The target is large ribosomal subunit protein bL9 from a Spirochaetales bacterium, possibly only one domain of it.

Target sequence: MKVILVKDVENVGEEGEIRQVADGYGRNFLLPRGFAIPFSKHGQTIIEQRKRQIEARKEEKRQAALGVKEKLQGMQVVLTMPAGDNGKLFGAVTSGIIAEQLAAQGVVVEKRHISIPGTAIKLVGTYEVRIKVLEREFAVVKVDVKAQEG
Starting binder, a 72-residue minibinder: GPSLVERYKNLLKNAKNYSAEEFLTVFLDILYAALDMDDEEEAEEFEKFYAKNSEEAFRKFEELEEREEEEQ

Structure prediction before any mutation:
């Protein structure tokens, strides 16, 4: 079916784009959730009339994401974790723990957008963590994992 | 002011009073407002209601288009 996107949909397209999608995907996901409407000439005309607003919204989203990237890359991120004598953590640093620490420092990111070396961090040290801020834009954040004293 | 669910219900109830373009414009305004909603609970409430009623909006829009074609 042919649809007009009302918002950015990951792996489908951007707000205002006209897309051909599988009928089941359109009827059972896009349409009921308000992510798209069925294609119509009136819909196309309204989207063309709103093109400046849509582009301004896309640019604002881009600038906000670049601002988040700049903030992340300028941050000092320190996690203090329970550890043994040899620097092995009793637990692990996960993307969820990193998301919580970033939120505590004023930056909210979704944990699914956080990529850590391997599946979890189990040793004290400094690690480079990648955080997706846009479809193809990543921040690289240094995370310093230290042993808790007590 | 009226909730998104109330705005949507009112649009559907009064659909015959709109041109096809006016109806779709208000309909899209409601969808955009729902997507920009900061309150996750309010957004979810609208989504649940809309999912049950999205086809009605599409059907009413099509009826308005047909009415206008006959008036040409």
């Amino acid at each position: 079916m042919k649809v007009i996107l009302v918002k950015d949909v990951e792996n489908v397209g951007e707000e205002g784009e006209i897309r051909q999608v599988a009928d089941g995907y359109g009827r059972n996901f896009l349409l009921p959730r308000g992510f798209a409407i069925p294609f119509s000439k009136h819909g196309q005309t309204i989207i063309e009339q709103r093109k400046r607003q849509i582009e301004a919204r896309k640019e604002e989203k881009r600038q906000a994401a670049l601002g988040v990237k700049e903030k992340l890359q300028g941050m000092q991120v320190v996690l203090t974790m329970p550890a043994g004598d040899n620097g092995k953590l009793f637990g692990a640093v996960t993307s969820g723990i990193i998301a919580e620490q970033l939120a505590a420092q004023g930056v909210v990111v979704e944990k699914r957008h956080i990529s850590i070396p391997g599946t979890a961090i189990k040793l004290v040290g400094t690690y480079e963590v990648r955080i997706k801020v846009l479809e193809r834009e990543f921040a690289v954040v240094k995370v310093d994992v230290k042993a808790q004293e007590g | 002011g009226p909730s998104l669910v109330e705005r949507y219900k009112n649009l559907l109830k009064n659909a015959k009073n709109y041109s096809a373009e006016e109806f779709l414009t208000v309909f899209l305004d409601i969808l955009y407002a729902a997507l920009d909603m900061d309150d996750e609970e309010e957004a979810e409430e609208f989504e649940k209601f809309y999912a049950k009623n999205s086809e009605e909006a599409f059907r009413k829009f099509e009826e308005l288009e047909e009415r206008e074609e006959e008036e040409q």

Every structure and every outcome here is computed; no laboratory measurement of affinity stands behind any of them.

Asp29 to Pro, Leu31 to Lys and Leu35 to Ile in the binder are together expected to lower affinity for the target, by a large margin. All three positions lie on helix 2. In the starting design, Asp29 forms a salt bridge with target Arg50, Leu31 covers target Val6, and Leu35 sits against Val6, Lys7 and Phe35. The variant has no reliable modeled pose, so its new contacts can't be read. Proline commonly disrupts helices, which may contribute, but the three mutations are not separated. The starting design remains the current lead.

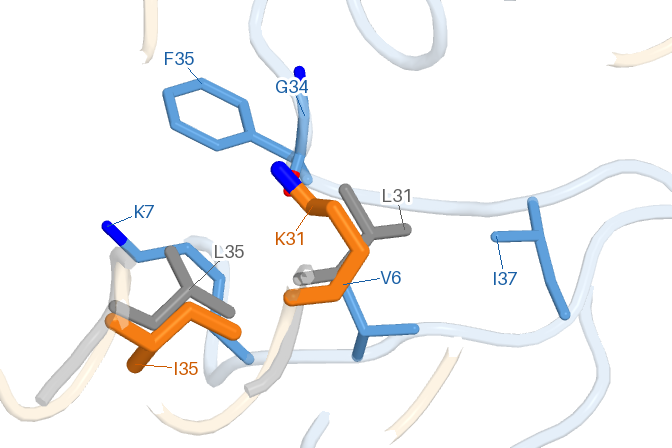
Leu35 to Ile and Leu31 to Lys near target Val6, Lys7, Gly34, Phe35 and Ile37, with old side chains in gray, new ones in orange and target residues in blue. Only one of the repeated predictions is pictured each time, with dashes for its possible hydrogen bonds; the description keeps to bonds found in a majority of the models.

The modeled complex suggests that Thr25 to Glu, Tyr50 to Asp and Phe58 to Met, versus the current lead, greatly loosen binding to the target. Thr25, on helix 2, only grazes target Ile46 and Arg50. On helix 3, Tyr50 lies over target Pro32, Arg33 and Gly34, while Phe58 fills in against Leu31, Ile37 and Pro38. The model does not settle on a trustworthy arrangement for the variant. A likely factor is the loss of two aromatic rings from a largely nonpolar patch. The lead is unchanged.

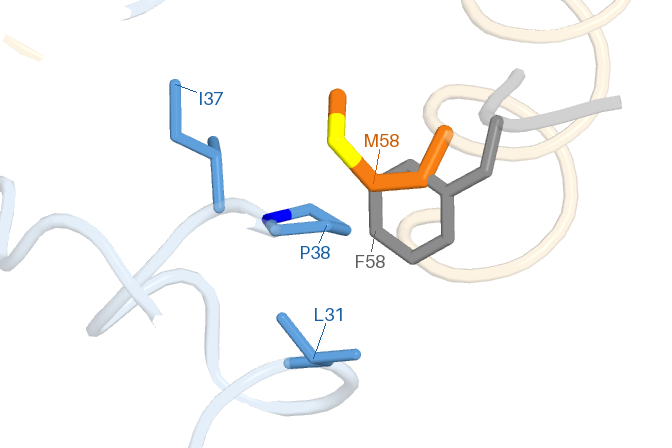
Phe58 to Met beside target Leu31, Ile37 and Pro38.

The interaction between the target and the Phe27 to Leu, Asp29 to Glu variant is predicted to benefit plainly. Both mutations are on helix 2. Phe27 merely brushes target Ile37, and Leu27 makes no lasting contact. Glu29 does not keep the salt bridge that Asp29 has with target Arg50. Elsewhere, binder Leu24 now reaches target Ile37, and the Tyr32 side chain hydrogen-bonds to the backbone of target Val6, while Leu35 lets go of Val6. The direct contacts at the mutated positions don't explain the gain. This variant becomes the current lead.

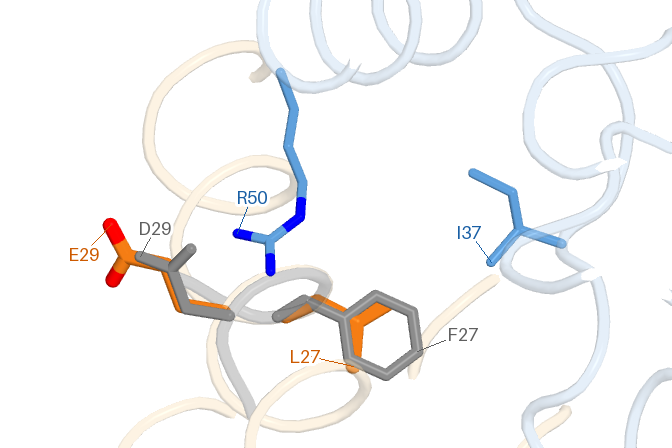
Asp29 to Glu and Phe27 to Leu near target Ile37 and Arg50.

Predicted binding change for Leu24 to Asp, Leu31 to Phe and Tyr32 to Val: a large decrease. In the lead, Leu24 nestles among target Ile37, His42 and Ile46. Leu31 lightly touches Val6, Gly34 and Ile37. Tyr32 contacts Val6, Glu15 and Arg50, with hydrogen bonds to Glu15 and to the Val6 backbone. No dependable pose emerges for the variant. Placing a charged Asp where Leu24 meets nonpolar side chains is a plausible cost, though the other two mutations may matter as well. The lead stays in place.

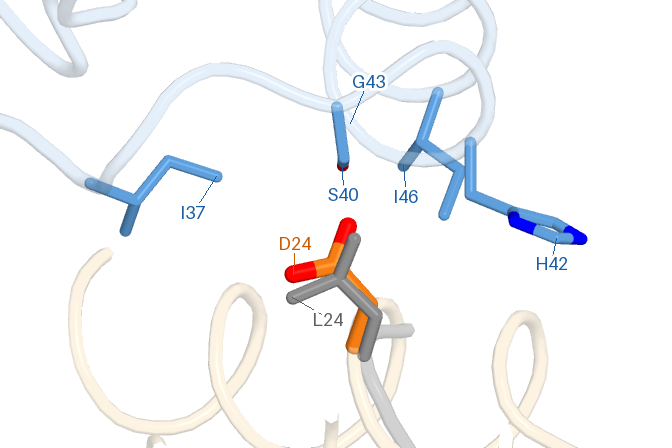
Leu24 to Asp, with the variant laid onto the earlier design's pose, near target Ile37, Ser40, His42, Gly43 and Ile46.

Leu28 to Phe, Tyr32 to Glu and Phe58 to Met in the binder are expected to lower affinity for the target by a large margin. Here the contacts are readable. Phe28 keeps Leu28's neighbors, target Ile37, Ile46 and Ile47. Glu32 forms salt bridges with target Arg50 and Arg57 but places its negative charge close to target Glu15, where Tyr32 had a hydrogen bond. Met58 holds on to Pro38 and loses Leu31 and Ile37. Repulsion from Glu15 and the thinner contact at 58 are both possible causes. The lead is kept.

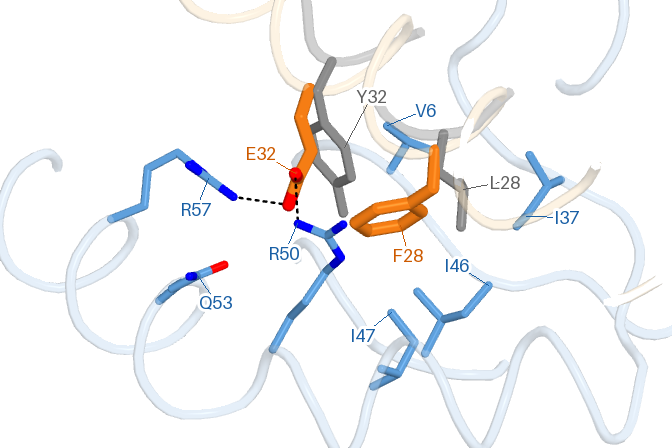
Leu28 to Phe and Tyr32 to Glu near target Val6, Ile37, Ile46, Ile47, Arg50, Gln53 and Arg57.

The modeled complex suggests that Glu21 to Arg, Tyr32 to Phe and Phe61 to Tyr, versus the current lead, plainly tighten binding to the target. On helix 2, Arg21 still rests on target His42 and adds a hydrogen bond to Gln49. Phe32 stays against Val6 and Arg50 but gives up Tyr32's hydrogen bonds. On helix 3, Tyr61 retains Ser40 and His42. Binder Asp36 also gains a salt bridge with target Arg50, while Glu65 loses its hydrogen bond to His42. The new polar contacts may outweigh the lost ones, but no single mutation can be credited. This variant is the new current lead.

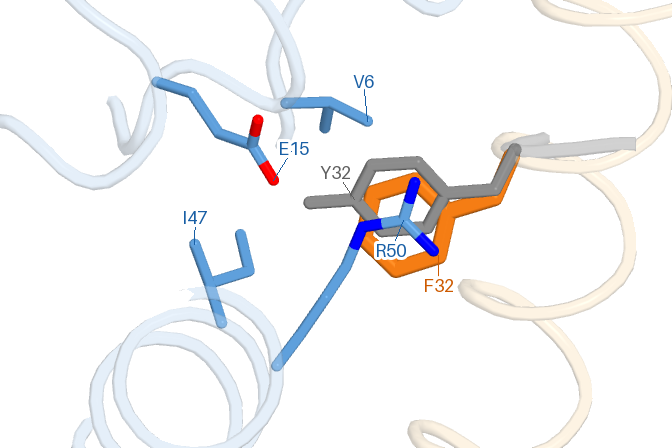
Tyr32 to Phe near target Val6, Glu15, Ile47 and Arg50.

The interaction between the target and the Arg21 to Tyr, Phe32 to Arg, Ser54 to Gln variant is predicted to be essentially unaffected. Tyr21 keeps His42 and the hydrogen bond to Gln49, and adds Ile46. Arg32 trades Phe32's contacts for a salt bridge with target Glu15, a hydrogen bond to the Val6 backbone and a position against Arg57, a like charge. On helix 3, Gln54 sits more firmly on Leu31 and Pro32 than Ser54 does. The salt bridge between binder Asp36 and target Arg50 disappears. Gains and losses appear to balance, and the lead does not change.

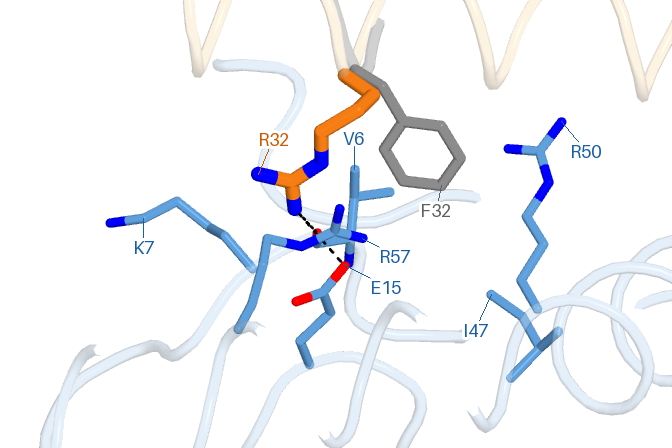
Phe32 to Arg near target Val6, Lys7, Glu15, Ile47, Arg50 and Arg57.

Predicted binding change for Asp36 to Asn, Phe58 to Leu and Glu65 to Arg: a large decrease. Asp36 pairs with target Arg50 in the lead, and Phe58 covers Leu31, Ile37 and Pro38. Glu65 has only slight contact with Ser40 and His42. The variant's pose is too uncertain to interpret. Asn lacks the charge needed for a salt bridge with Arg50, which may be part of the loss. The lead carries on.

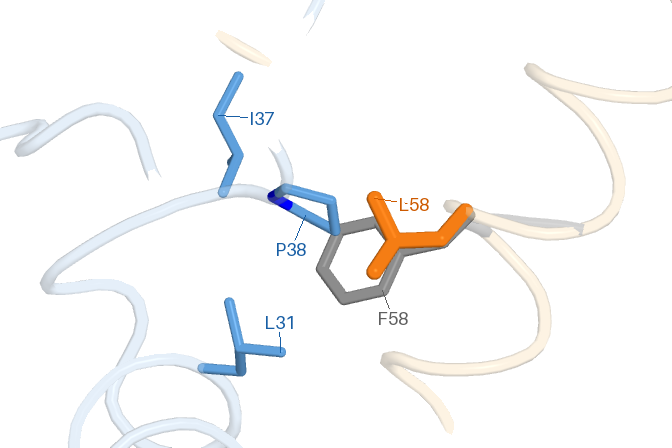
Phe58 to Leu, with the variant laid onto the earlier design's pose, near target Leu31, Ile37 and Pro38.

Leu28 to Thr and Phe58 to Leu in the binder are expected to lower affinity for the target by a large margin. Thr28 retains Ile46 but drops Ile37 and Ile47. Leu58 keeps Leu31 and picks up target Arg27, yet loses Ile37 and Pro38. Binder Leu24 also leaves Ile46, and Leu35 leaves Lys7 and Phe35. Smaller side chains at both positions probably cover the nonpolar surface less well, although the two effects can't be divided. The lead remains.

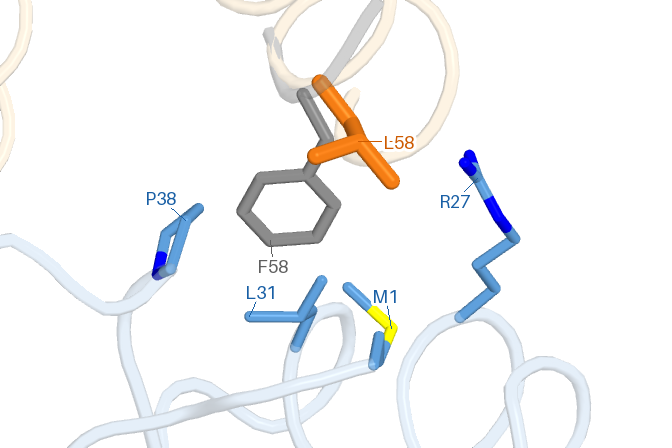
Phe58 to Leu, with the old binder laid onto the new pose, near target Met1, Arg27, Leu31 and Pro38.

The modeled complex suggests that Leu24 to Ile, Leu35 to Gly and Ser54 to Asp, versus the current lead, greatly loosen binding to the target. Leu24 touches Ile37, His42, Gly43 and Ile46, and Leu35 lies on Lys7 and Phe35. Ser54 is only at the edge of Leu31 and Pro32. The variant has no firm pose. Glycine removes the whole Leu35 side chain and tends to loosen helices, a reasonable but unisolated explanation. The lead is retained.

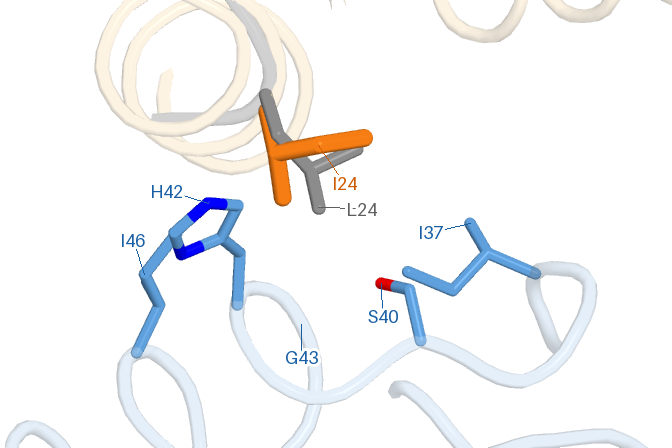
Leu24 to Ile, with the variant laid onto the earlier design's pose, near target Ile37, Ser40, His42, Gly43 and Ile46.

The interaction between the target and the Leu35 to Gln, Asp36 to Trp, Glu65 to Leu variant is predicted to suffer plainly. Gln35 keeps Lys7 but loses Phe35. Trp36 lies against Glu15 and Arg57 instead of forming Asp36's salt bridge with Arg50. Leu65 brushes His42 alone. Phe32 gains Glu15 and Ile47, and Tyr61 gains a hydrogen bond to Ser40, apparently without making up the difference. Replacing nonpolar Leu35 with a polar side chain beside Phe35 may be one cost. The lead holds.

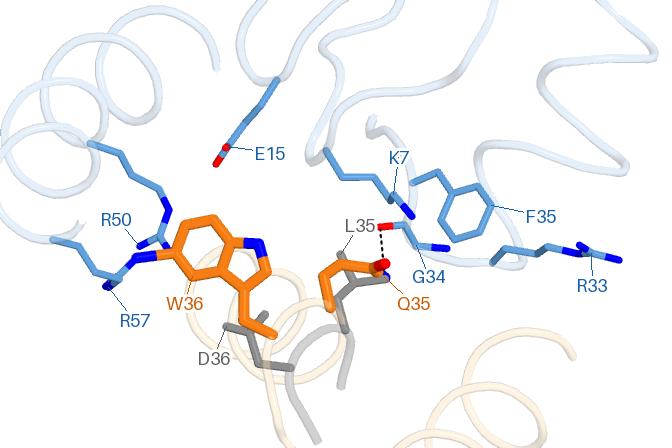
Leu35 to Gln and Asp36 to Trp near target Lys7, Glu15, Arg33, Gly34, Phe35, Arg50 and Arg57.

Predicted binding change for Arg21 to Glu, Leu24 to Phe and Tyr61 to Leu: a large decrease. Arg21 lies on His42 and hydrogen-bonds to Gln49; Leu24 sits among Ile37, His42, Gly43 and Ile46; Tyr61 covers Ser40 and His42. The variant's new contacts can't be trusted. Phe24 may be too large for the space Leu24 occupies, but the other mutations confound this. The lead stands.

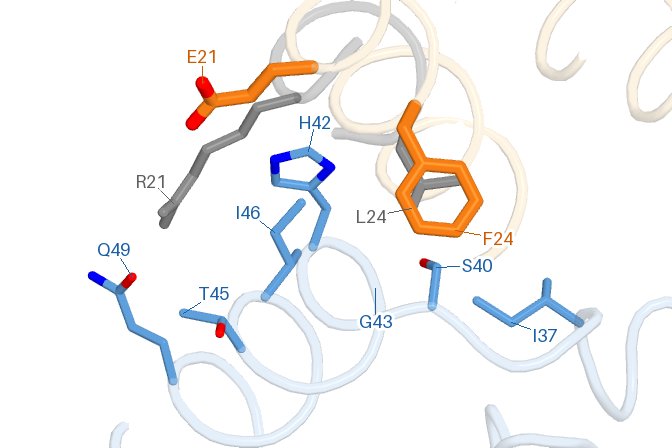
Leu24 to Phe and Arg21 to Glu near target Ile37, Ser40, His42, Gly43, Thr45, Ile46 and Gln49.

Arg21 to Lys and Leu31 to Met in the binder are expected to lower affinity for the target, a plain loss. Lys21 still covers His42 but lacks the hydrogen bond to Gln49. Met31 makes fuller contact with Gly34 and Ile37 than Leu31, which barely reaches them. The missing hydrogen bond is the clearest visible cost, though Met31 may also contribute. The lead is not replaced.

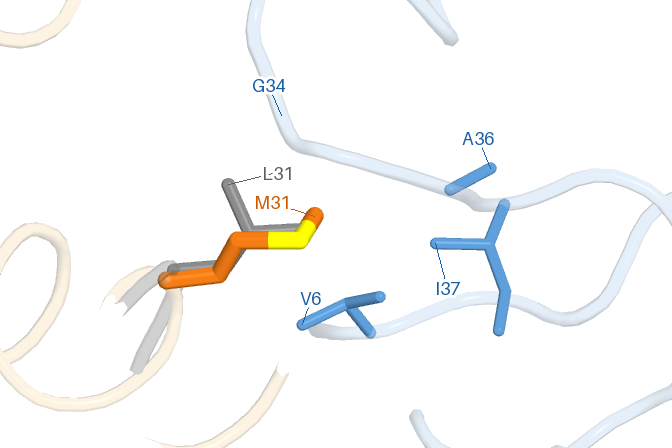
Leu31 to Met near target Val6, Gly34, Ala36 and Ile37.

The modeled complex suggests that Phe32 to Gln, Tyr50 to Ala and Tyr61 to Thr, versus the current lead, greatly loosen binding to the target. Phe32 sits on Val6 and Arg50, Tyr50 on Pro32 and Gly34, and Tyr61 on Ser40 and His42. No pose for the variant is secure. All three mutations remove an aromatic ring, so lost surface coverage is a likely reason. The lead persists.

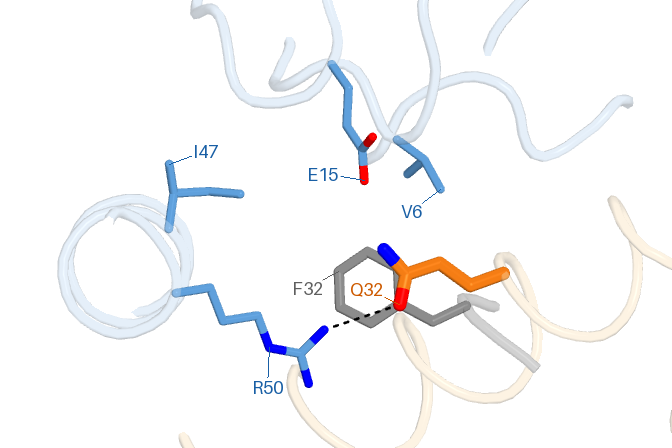
Phe32 to Gln near target Val6, Glu15, Ile47 and Arg50.

The interaction between the target and the Arg21 to Tyr, Leu24 to Met variant is predicted to be essentially unaffected. Tyr21 again keeps His42 and the Gln49 hydrogen bond while adding Ile46. Met24 retains all of Leu24's neighbors: Ile37, His42, Gly43 and Ile46. Met is nonpolar and similar in size to Leu, which fits the result. The lead is unaltered.

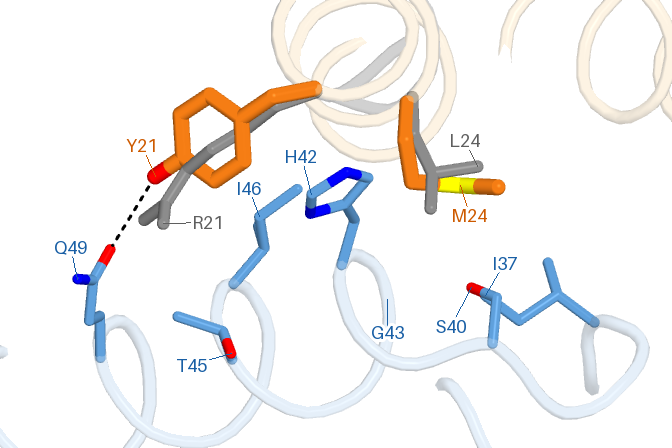
Leu24 to Met and Arg21 to Tyr near target Ile37, Ser40, His42, Gly43, Thr45, Ile46 and Gln49.

Predicted binding change for Phe32 to Arg and Glu62 to Asp: essentially none. Position 62, on helix 3, has no lasting target contact before or after. Arg32 again pairs with Glu15 and hydrogen-bonds to the Val6 backbone, close to like-charged Arg57. Asp36 loses its salt bridge with Arg50, but binder Glu29 gains one. The Glu15 pairing probably offsets the loss of Phe32's contacts. The lead stays put.

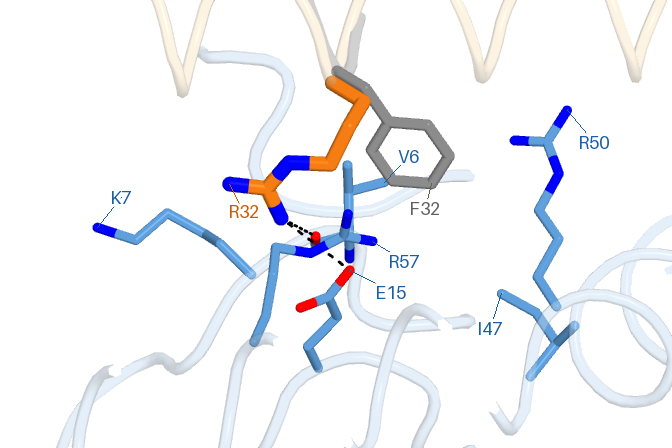
Phe32 to Arg near target Val6, Lys7, Glu15, Ile47, Arg50 and Arg57.

Tyr61 to His and Glu65 to Gln in the binder are expected to lower affinity for the target, a plain loss. His61 only skims Ser40 and His42, which Tyr61 covers well. Gln65 loses even Glu65's faint contact with them. The smaller ring at 61 may cover less surface, but the pair is not separated. The lead is again kept.

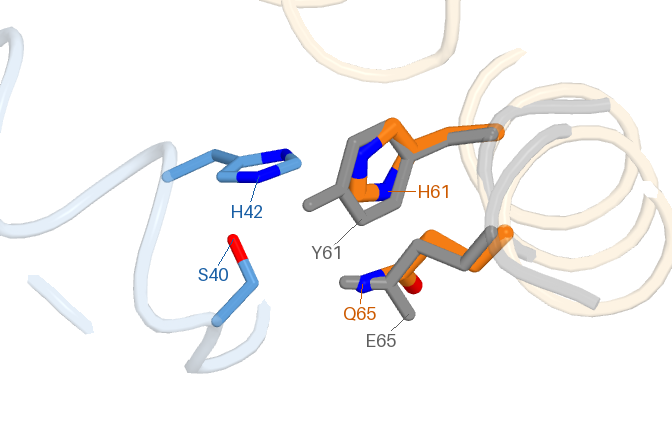
Tyr61 to His and Glu65 to Gln near target Ser40 and His42.

The best design overall is therefore the variant carrying Glu21 to Arg, Phe27 to Leu, Asp29 to Glu, Tyr32 to Phe and Phe61 to Tyr, predicted to bind plainly better than the start.

Final binder: GPSLVERYKNLLKNAKNYSAREFLTVLLEILFAALDMDDEEEAEEFEKFYAKNSEEAFRKYEELEEREEEEQ

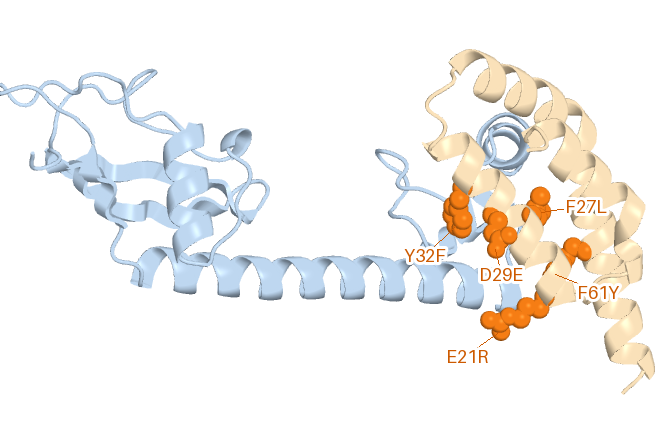
The whole final complex, with the target in pale blue, the binder in pale orange and the side chains that differ from the start as orange spheres.

What this target wants, as far as the predictions go, is a nonpolar core with selected polar contacts around it. Position 24 favors Leu or Met against Ile37, His42 and Ile46; Asp, Ile and Phe appear only in losing combinations. Leu28 and Leu35 are best kept. Phe58 looks important against Leu31, Ile37 and Pro38, since every variant with Met or Leu there loses heavily, always alongside other mutations. Tyr50 and Tyr61 favor keeping their aromatic rings, with the same caution.

Around that core, position 21 suits Arg or Tyr, which both reach His42 and Gln49. Position 32 accepts Phe against Val6 and Arg50, or Arg paired with Glu15; Glu is a poor prospect beside Glu15. Asp36 can pair with Arg50, but that salt bridge is not essential when Arg occupies 32. The predictions favor avoiding proline or glycine within helix 2, and charge or lost bulk where the binder meets the nonpolar surface.